Student: The target is an ArnR1-like winged helix-turn-helix domain-containing protein from Thermofilaceae: MIVEVEREVWESVARWLELTGLAKTLWRLREPKPLSRAFGTRNTRHIASVLERLRSAGFVREAVVGNTRYVYLTERACGLLALLGYSSEEVACGDTALRLIRRGASAASATASP

The starting design is a 63-residue minibinder: MSSAELLKEYKKQMKELKSVYKELNRLIAGNPKYKGLKKFFKEEYKEPKKRYYKKLKKAEKKN

Co-folded model of the target and the binder:
Amino acid sequence: MIVEVEREVWESVARWLELTGLAKTLWRLREPKPLSRAFGTRNTRHIASVLERLRSAGFVREAVVGNTRYVYLTERACGLLALLGYSSEEVACGDTALRLIRRGASAASATASP
Amino acid sequence: MSSAELLKEYKKQMKELKSVYKELNRLIAGNPKYKGLKKFFKEEYKEPKKRYYKKLKKAEKKN
């Protein structure tokens, strides 16, 4: 019973994301990206507005590693994308996405390792 | 694409968005678990509505 109501909420959210085109915006973030490359524009006011709304809804999170601010999907966002049929082996969410950000930043500065 | 075709397509899109928006508001009304989602949808609904009215005005001018 409770699971059915929660399912209806998330199905409606997924449909909204599809109808508004925000599903494609979230799909662009299937791999974590620097904030400067996370959206299809460099309009900083627009980016801040979209980011704030997506973050408050629990679809994206931010992480600062070194001098770079990254944007990545939450588990919630990835679940919604999966409901809409958006999937691939590239998708990274939540702690997995954060781990990739930290690993990538470490690897980039540790090229002297080899 | 003609103004009549654009208007028909946009009316269809707005009908679907309005239906989804009403359903979401009904499902999450007053539930603090979904407070962040309620705020999100309220703000997101404003942009498509503005674009719809703009396109409707343009189409009516041509028709």

Where do they meet?

Tutor: Two binder helices lie against a mostly helical site. The target presents hydrophobic V9, V13, W16, L19, L22 and F59, along with charged E6, E8, R15 and R53. All structures and binding effects here are a model's predictions, with no assay behind them. Each variant is compared with the parent sequence, the best design up to that point.

Student: Take V to T at position 20 with Y to K at position 45. Binder V20, in helix 1, rests on target R15 and W16, and Y45, in helix 2, also meets W16. Would I regret ordering this variant?

Tutor: Not really; predicted binding is about unchanged, and the parent sequence stays. Both new side chains touch target W16, and the threonine also meets S12. Keeping that tryptophan covered may be why the added polarity is tolerated.

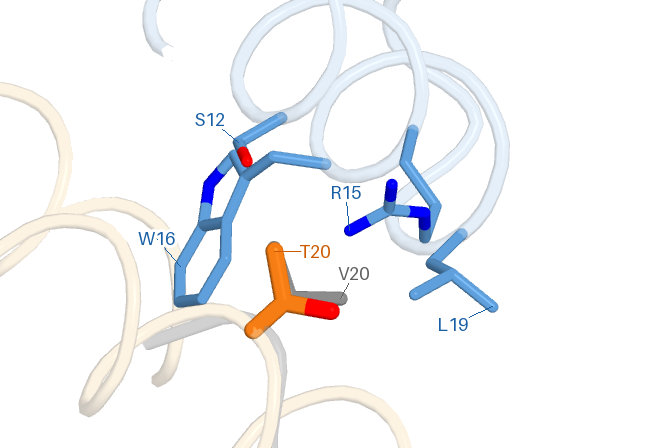
V to T at position 20, with the old side chain gray, the new one orange, and target S12, R15, W16 and L19 blue. Here and below, any dashes link polar atoms that lie close in one sampled model; the text goes by what most predictions agree on, which may be fewer bonds.

Student: Binder E44, in helix 2, touches target W16 and L22 and forms a salt bridge with R53. Is binding better with E to F at position 44?

Tutor: No, it is predicted to be about the same, so E44 stays. Phenylalanine touches the same residues without the salt bridge, perhaps trading charge attraction for hydrophobic contact.

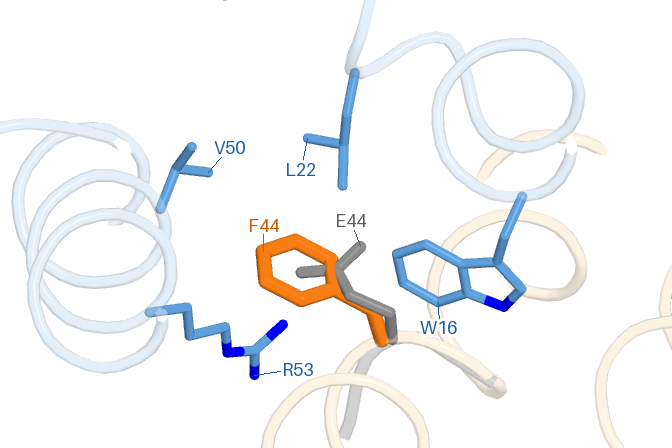
E to F at position 44, beside target W16, L22, V50 and R53.

Student: Binder K49 and L56, in helix 2, have no consistent target contact. Do K to I at position 49 and L to I at position 56 make the binder less effective?

Tutor: No, more effective in the prediction, and this becomes the parent sequence. Neither isoleucine settles against the target, but binder L24 gains contact with target W16, binder P48 meets target T20, and binder Y52 hydrogen-bonds to the backbone of target L19. The effect seems indirect, possibly through how helix 2 sits, and neither replacement can be credited alone.

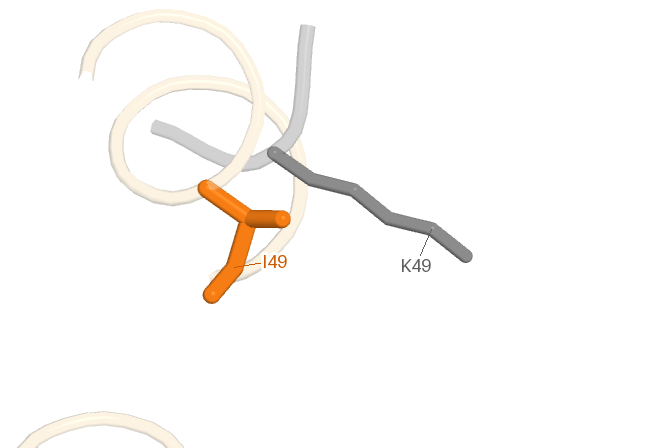
K to I at position 49, with no target residue near enough to show.

Student: In helix 2, binder F40 nestles among target W16, L17, L22, R53, A57 and F59, while R51 grazes target T20. Would I regret F to Y at position 40 with R to L at position 51?

Tutor: Not really; modelled binding is similar, and the pair is not kept. Tyrosine retains only target R53 and A57, and the leucine has no lasting contact. The hydroxyl may suit the hydrophobic patch poorly, though the contacts don't explain why binding is predicted to hold.

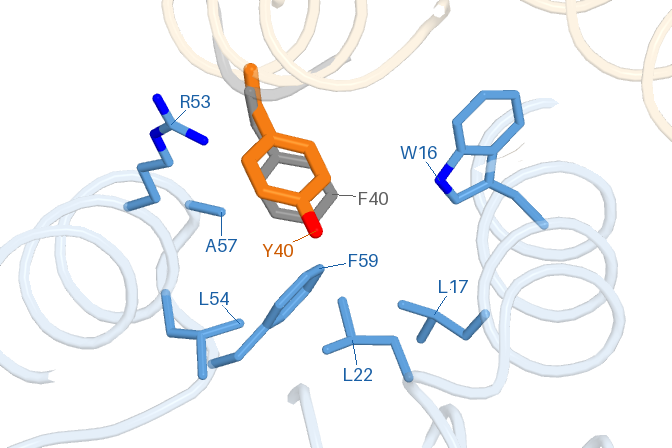
F to Y at position 40, among target W16, L17, L22, R53, A57 and F59.

Student: Binder L24, in helix 1, touches target V9, S12, V13 and W16, and F41, in helix 2, shares V13 and W16. Does it bind better with L to M at position 24 and F to Y at position 41?

Tutor: No, worse by prediction, so both are dropped. The binder cannot be placed reliably, leaving no new contacts to read. A longer chain or an added hydroxyl might crowd this shared patch.

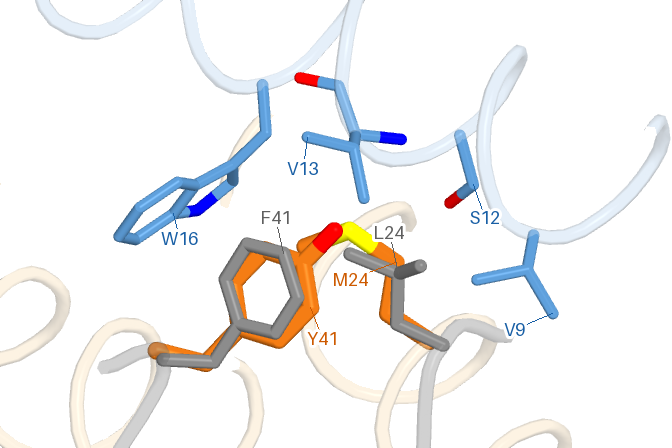
L to M at position 24 and F to Y at position 41, with target V9, S12, V13 and W16.

Student: Binder L27, in helix 1, lies against target E8 and V9. Does L to V at position 27 weaken binding?

Tutor: Yes, it is predicted to, and leucine stays. Valine keeps target V9 but loses E8. Its shorter side chain, branched next to the backbone, probably reaches less well and is less comfortable in a helix.

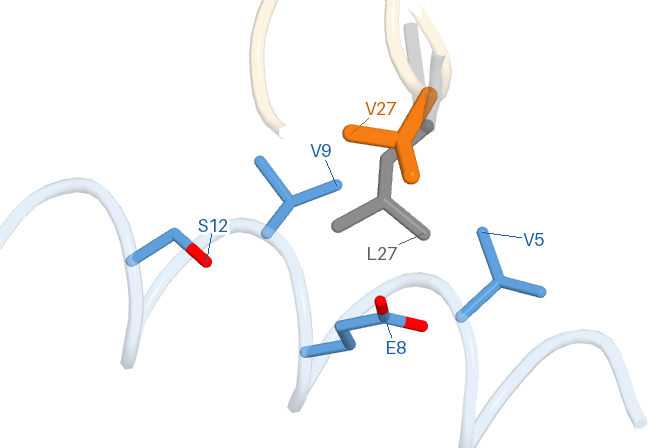
L to V at position 27, near target V5, E8, V9 and S12.

Student: In helix 1, binder A4 has no regular target partner, and E16 touches target L19. Would I regret ordering A to K at position 4 with E to D at position 16?

Tutor: Not really; expected binding hardly moves, so the parent sequence stands. The lysine finds no partner either. Aspartate keeps target L19 and forms a salt bridge with R15, which may be too exposed to water to add much.

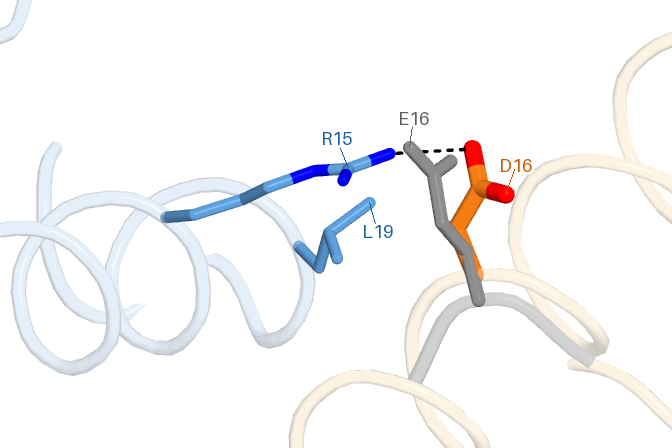
E to D at position 16, beside target R15 and L19.

Student: Binder V20 sits against target R15 and W16. Is binding better with V to A at position 20?

Tutor: No, the prediction is worse, and valine stays. Alanine only brushes target S12, W16 and L19, and binder L24 loses W16. Since threonine is tolerated in the earlier pair, this position seems to need roughly valine's bulk.

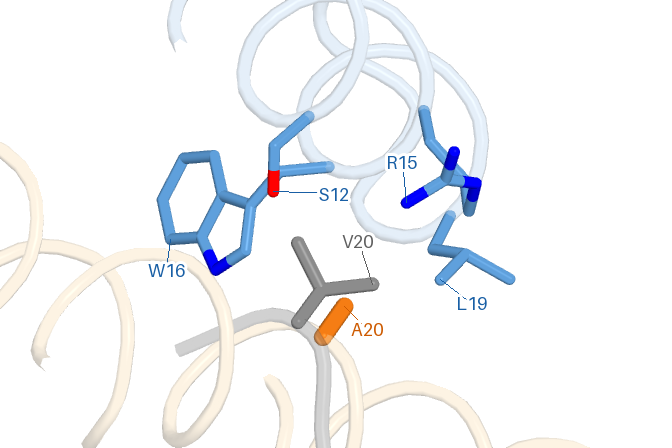
V to A at position 20, with target S12, R15, W16 and L19.

Student: Binder L17, in helix 1, touches target W16 and L19, a turn away from where V20 meets target R15 and W16. Do L to I at position 17 and V to P at position 20 make the binder less effective?

Tutor: Yes, far less in the model, and neither is kept. No trustworthy bound arrangement emerges. Proline lacks the backbone hydrogen a helix relies on, making it the likelier cause, though the isoleucine may contribute.

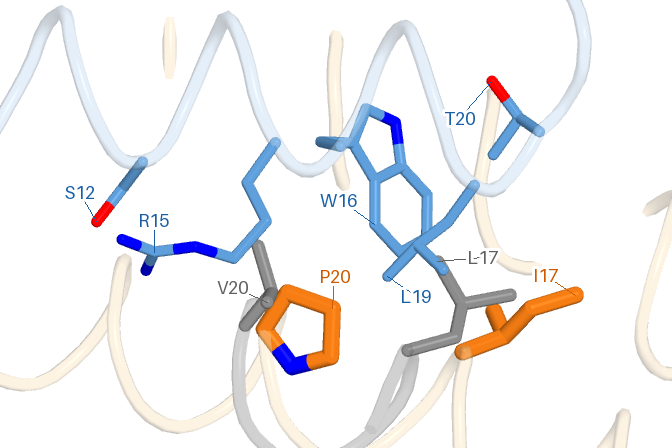
V to P at position 20 and L to I at position 17, near target R15, W16, L19 and T20.

Student: In helix 2, binder L37 contacts target W10, V13 and F59, and E43 just reaches target R53. Would I regret L to G at position 37 with E to I at position 43?

Tutor: Probably; predicted binding gets far worse, so the pair is discarded. The binder's placement becomes uncertain. Glycine removes a hydrophobic side chain and loosens helices, a plausible cause that this pair cannot isolate.

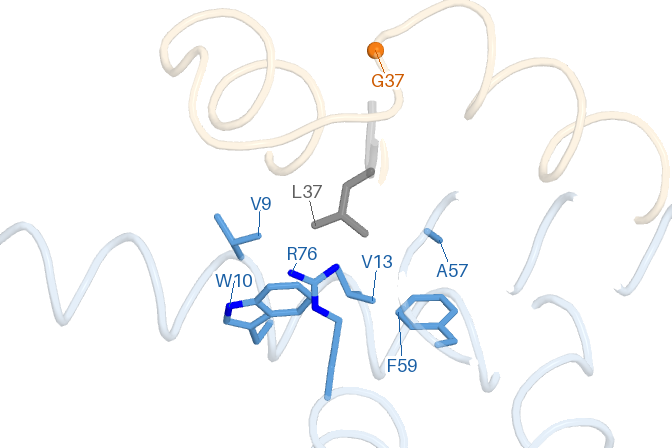
L to G at position 37, overlaid on the earlier design's pose, near target V9, W10, V13 and F59.

Student: Also in helix 2, binder E47 has no stable contact, and P48 rests on target T20. Does it bind better with E to I at position 47 and P to T at position 48?

Tutor: Yes, predicted binding improves, and this becomes the parent sequence. Isoleucine skims target R53, threonine keeps target T20, and binder R51 gains a hydrogen bond to that T20's backbone. Removing proline may regularize the helix, though the credit belongs to the pair.

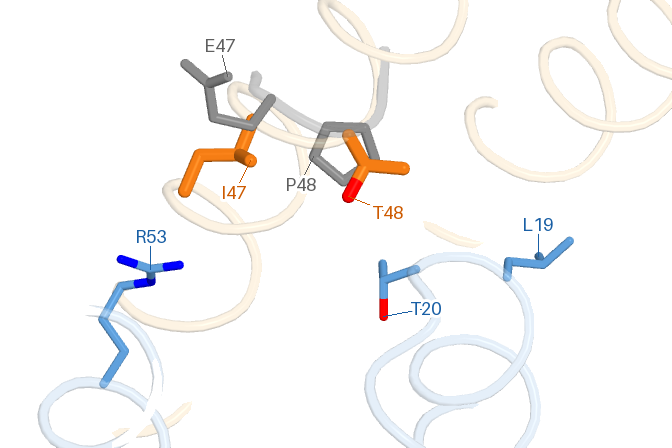
P to T at position 48 and E to I at position 47, with target L19, T20 and R53.

Student: Binder F40 now touches target L17, L22, R53, L54, A57 and F59. Does F to D at position 40 make the binder less effective?

Tutor: Yes, computed binding is weaker, so F40 stays. Aspartate hydrogen-bonds to target S56 and the backbone of A57 but leaves most of the hydrophobic patch. Those bonds apparently cannot make up for the ring.

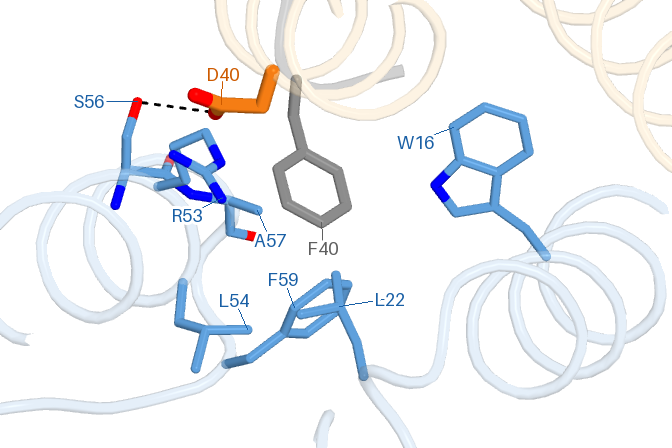
F to D at position 40, among target L22, R53, L54, S56, A57 and F59.

Student: In helix 1, binder Y21 leans on target W16, and L27 on target E8 and V9. Would I regret ordering Y to K at position 21 with L to I at position 27?

Tutor: Probably; binding is predicted to be far worse, and both are dropped. Each new residue keeps the old partners, and binder R26 even gains a salt bridge with target E8, so the contacts don't explain it. Losing the aromatic ring or branching near the backbone at 27 might matter.

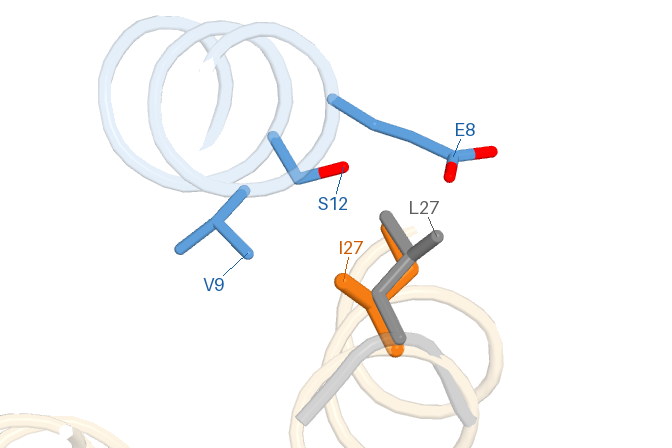
L to I at position 27, beside target E8, V9 and S12.

Student: Binder E16 now pairs with target R15 and touches L19, while binder R51 hydrogen-bonds to target T20's backbone. Is binding better with E to Y at position 16 and R to F at position 51?

Tutor: No, worse in the model, so the parent sequence stands. Tyrosine keeps target L19 without the salt bridge, and phenylalanine has no lasting contact. Binder V20 and L24 also lose target W16. Either missing polar link, or the looser packing, could be responsible.

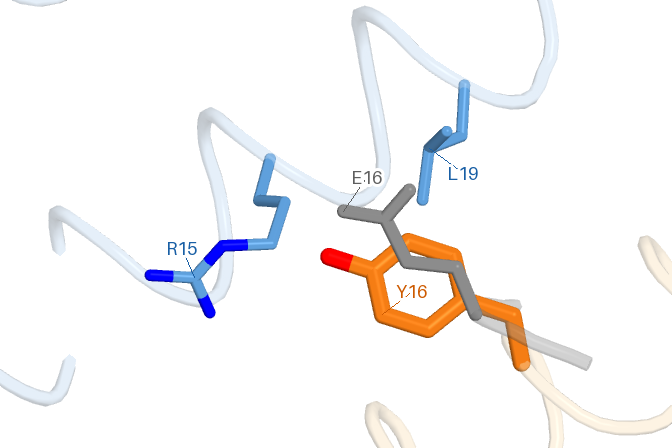
E to Y at position 16, beside target R15 and L19.

Student: Binder F41 lies on target V13 and W16. Does F to V at position 41 make the binder less effective?

Tutor: No, it is predicted to be more effective, and this becomes the parent sequence. Valine keeps target W16 but not V13, which binder L37 regains. A smaller side chain may let the helices settle more comfortably, which also fits the earlier setback involving tyrosine here.

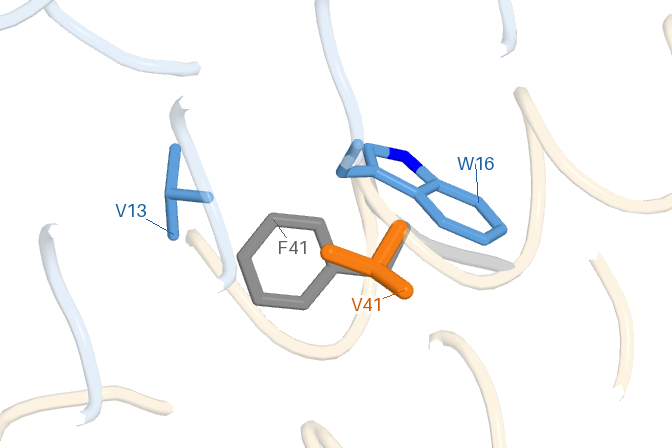
F to V at position 41, beside target V13 and W16.

Student: Binder V20 now touches target W16 and L19, and Y21 also meets W16. Would I regret V to T at position 20 with Y to F at position 21?

Tutor: Not really; expected binding is about level, and the pair is not carried forward. Both keep their partners, suggesting that shape matters at 20 and the hydroxyl at 21 is dispensable.

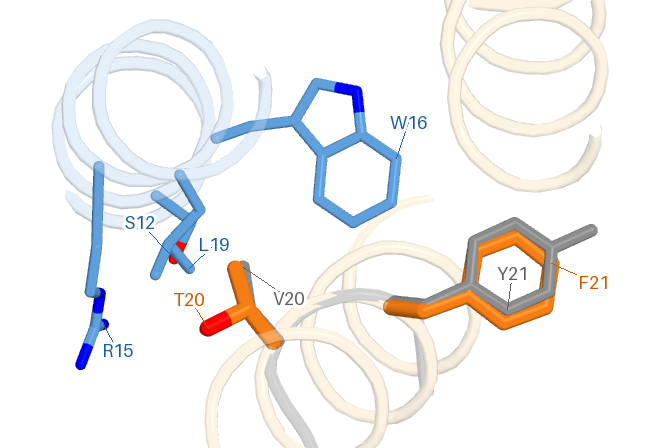
V to T at position 20 and Y to F at position 21, with target S12, R15, W16 and L19.

Student: Binder L24 covers target S12, V13 and W16, and Y45 also touches W16. Does it bind better with L to T at position 24 and Y to V at position 45?

Tutor: No, the prediction is far worse, and neither is kept. Threonine retains only target S12, while valine still reaches W16. Lost hydrophobic contact at 24 is the likelier cause, since 45 accepts lysine in an earlier pair, but valine could also strain helix 2.

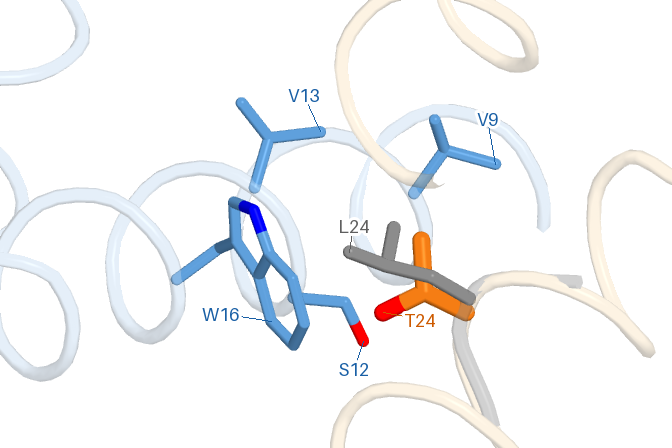
L to T at position 24, near target V9, S12, V13 and W16.

Student: Which design comes out best overall?

Tutor: The one combining F to V at position 41, E to I at position 47, P to T at position 48, K to I at position 49 and L to I at position 56. It is predicted to bind far better than the start, with a confidently modelled interface.

Its sequence is: MSSAELLKEYKKQMKELKSVYKELNRLIAGNPKYKGLKKFVKEEYKITIKRYYKKIKKAEKKN

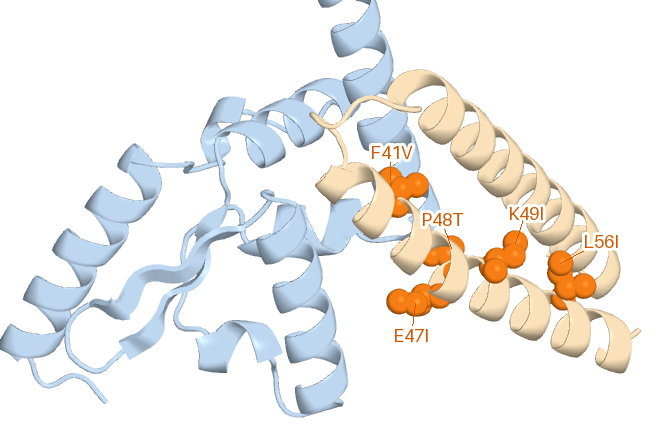
The final complex, with the target pale blue, the binder pale orange, and side chains that differ from the start as orange spheres.

Student: So what does this target want from a binder?

Tutor: The predictions favor hydrophobic cover around target W16 and V13: a valine-sized residue at binder position 20, probably an aromatic ring at 21 and leucines at 24 and 37, and valine over phenylalanine at 41. They favor leucine at 27, against target E8 and V9, and a ring at 40 for the patch around target L22, A57 and F59.

Around that core, binder E16, K33 and E44 pair with target R15, E6 and R53 respectively, though the last bridge appears replaceable. Binder R51 and Y52 hydrogen-bond to the backbone of target T20 and L19, bonds that appear alongside helix 2 replacements, some outside the interface.

The predictions argue against shrinking positions 20 or 27 and against aspartate at 40. Less certainly, because the evidence comes from pairs, they disfavor proline or glycine within the helices, lysine at 21 and a small polar residue at 24.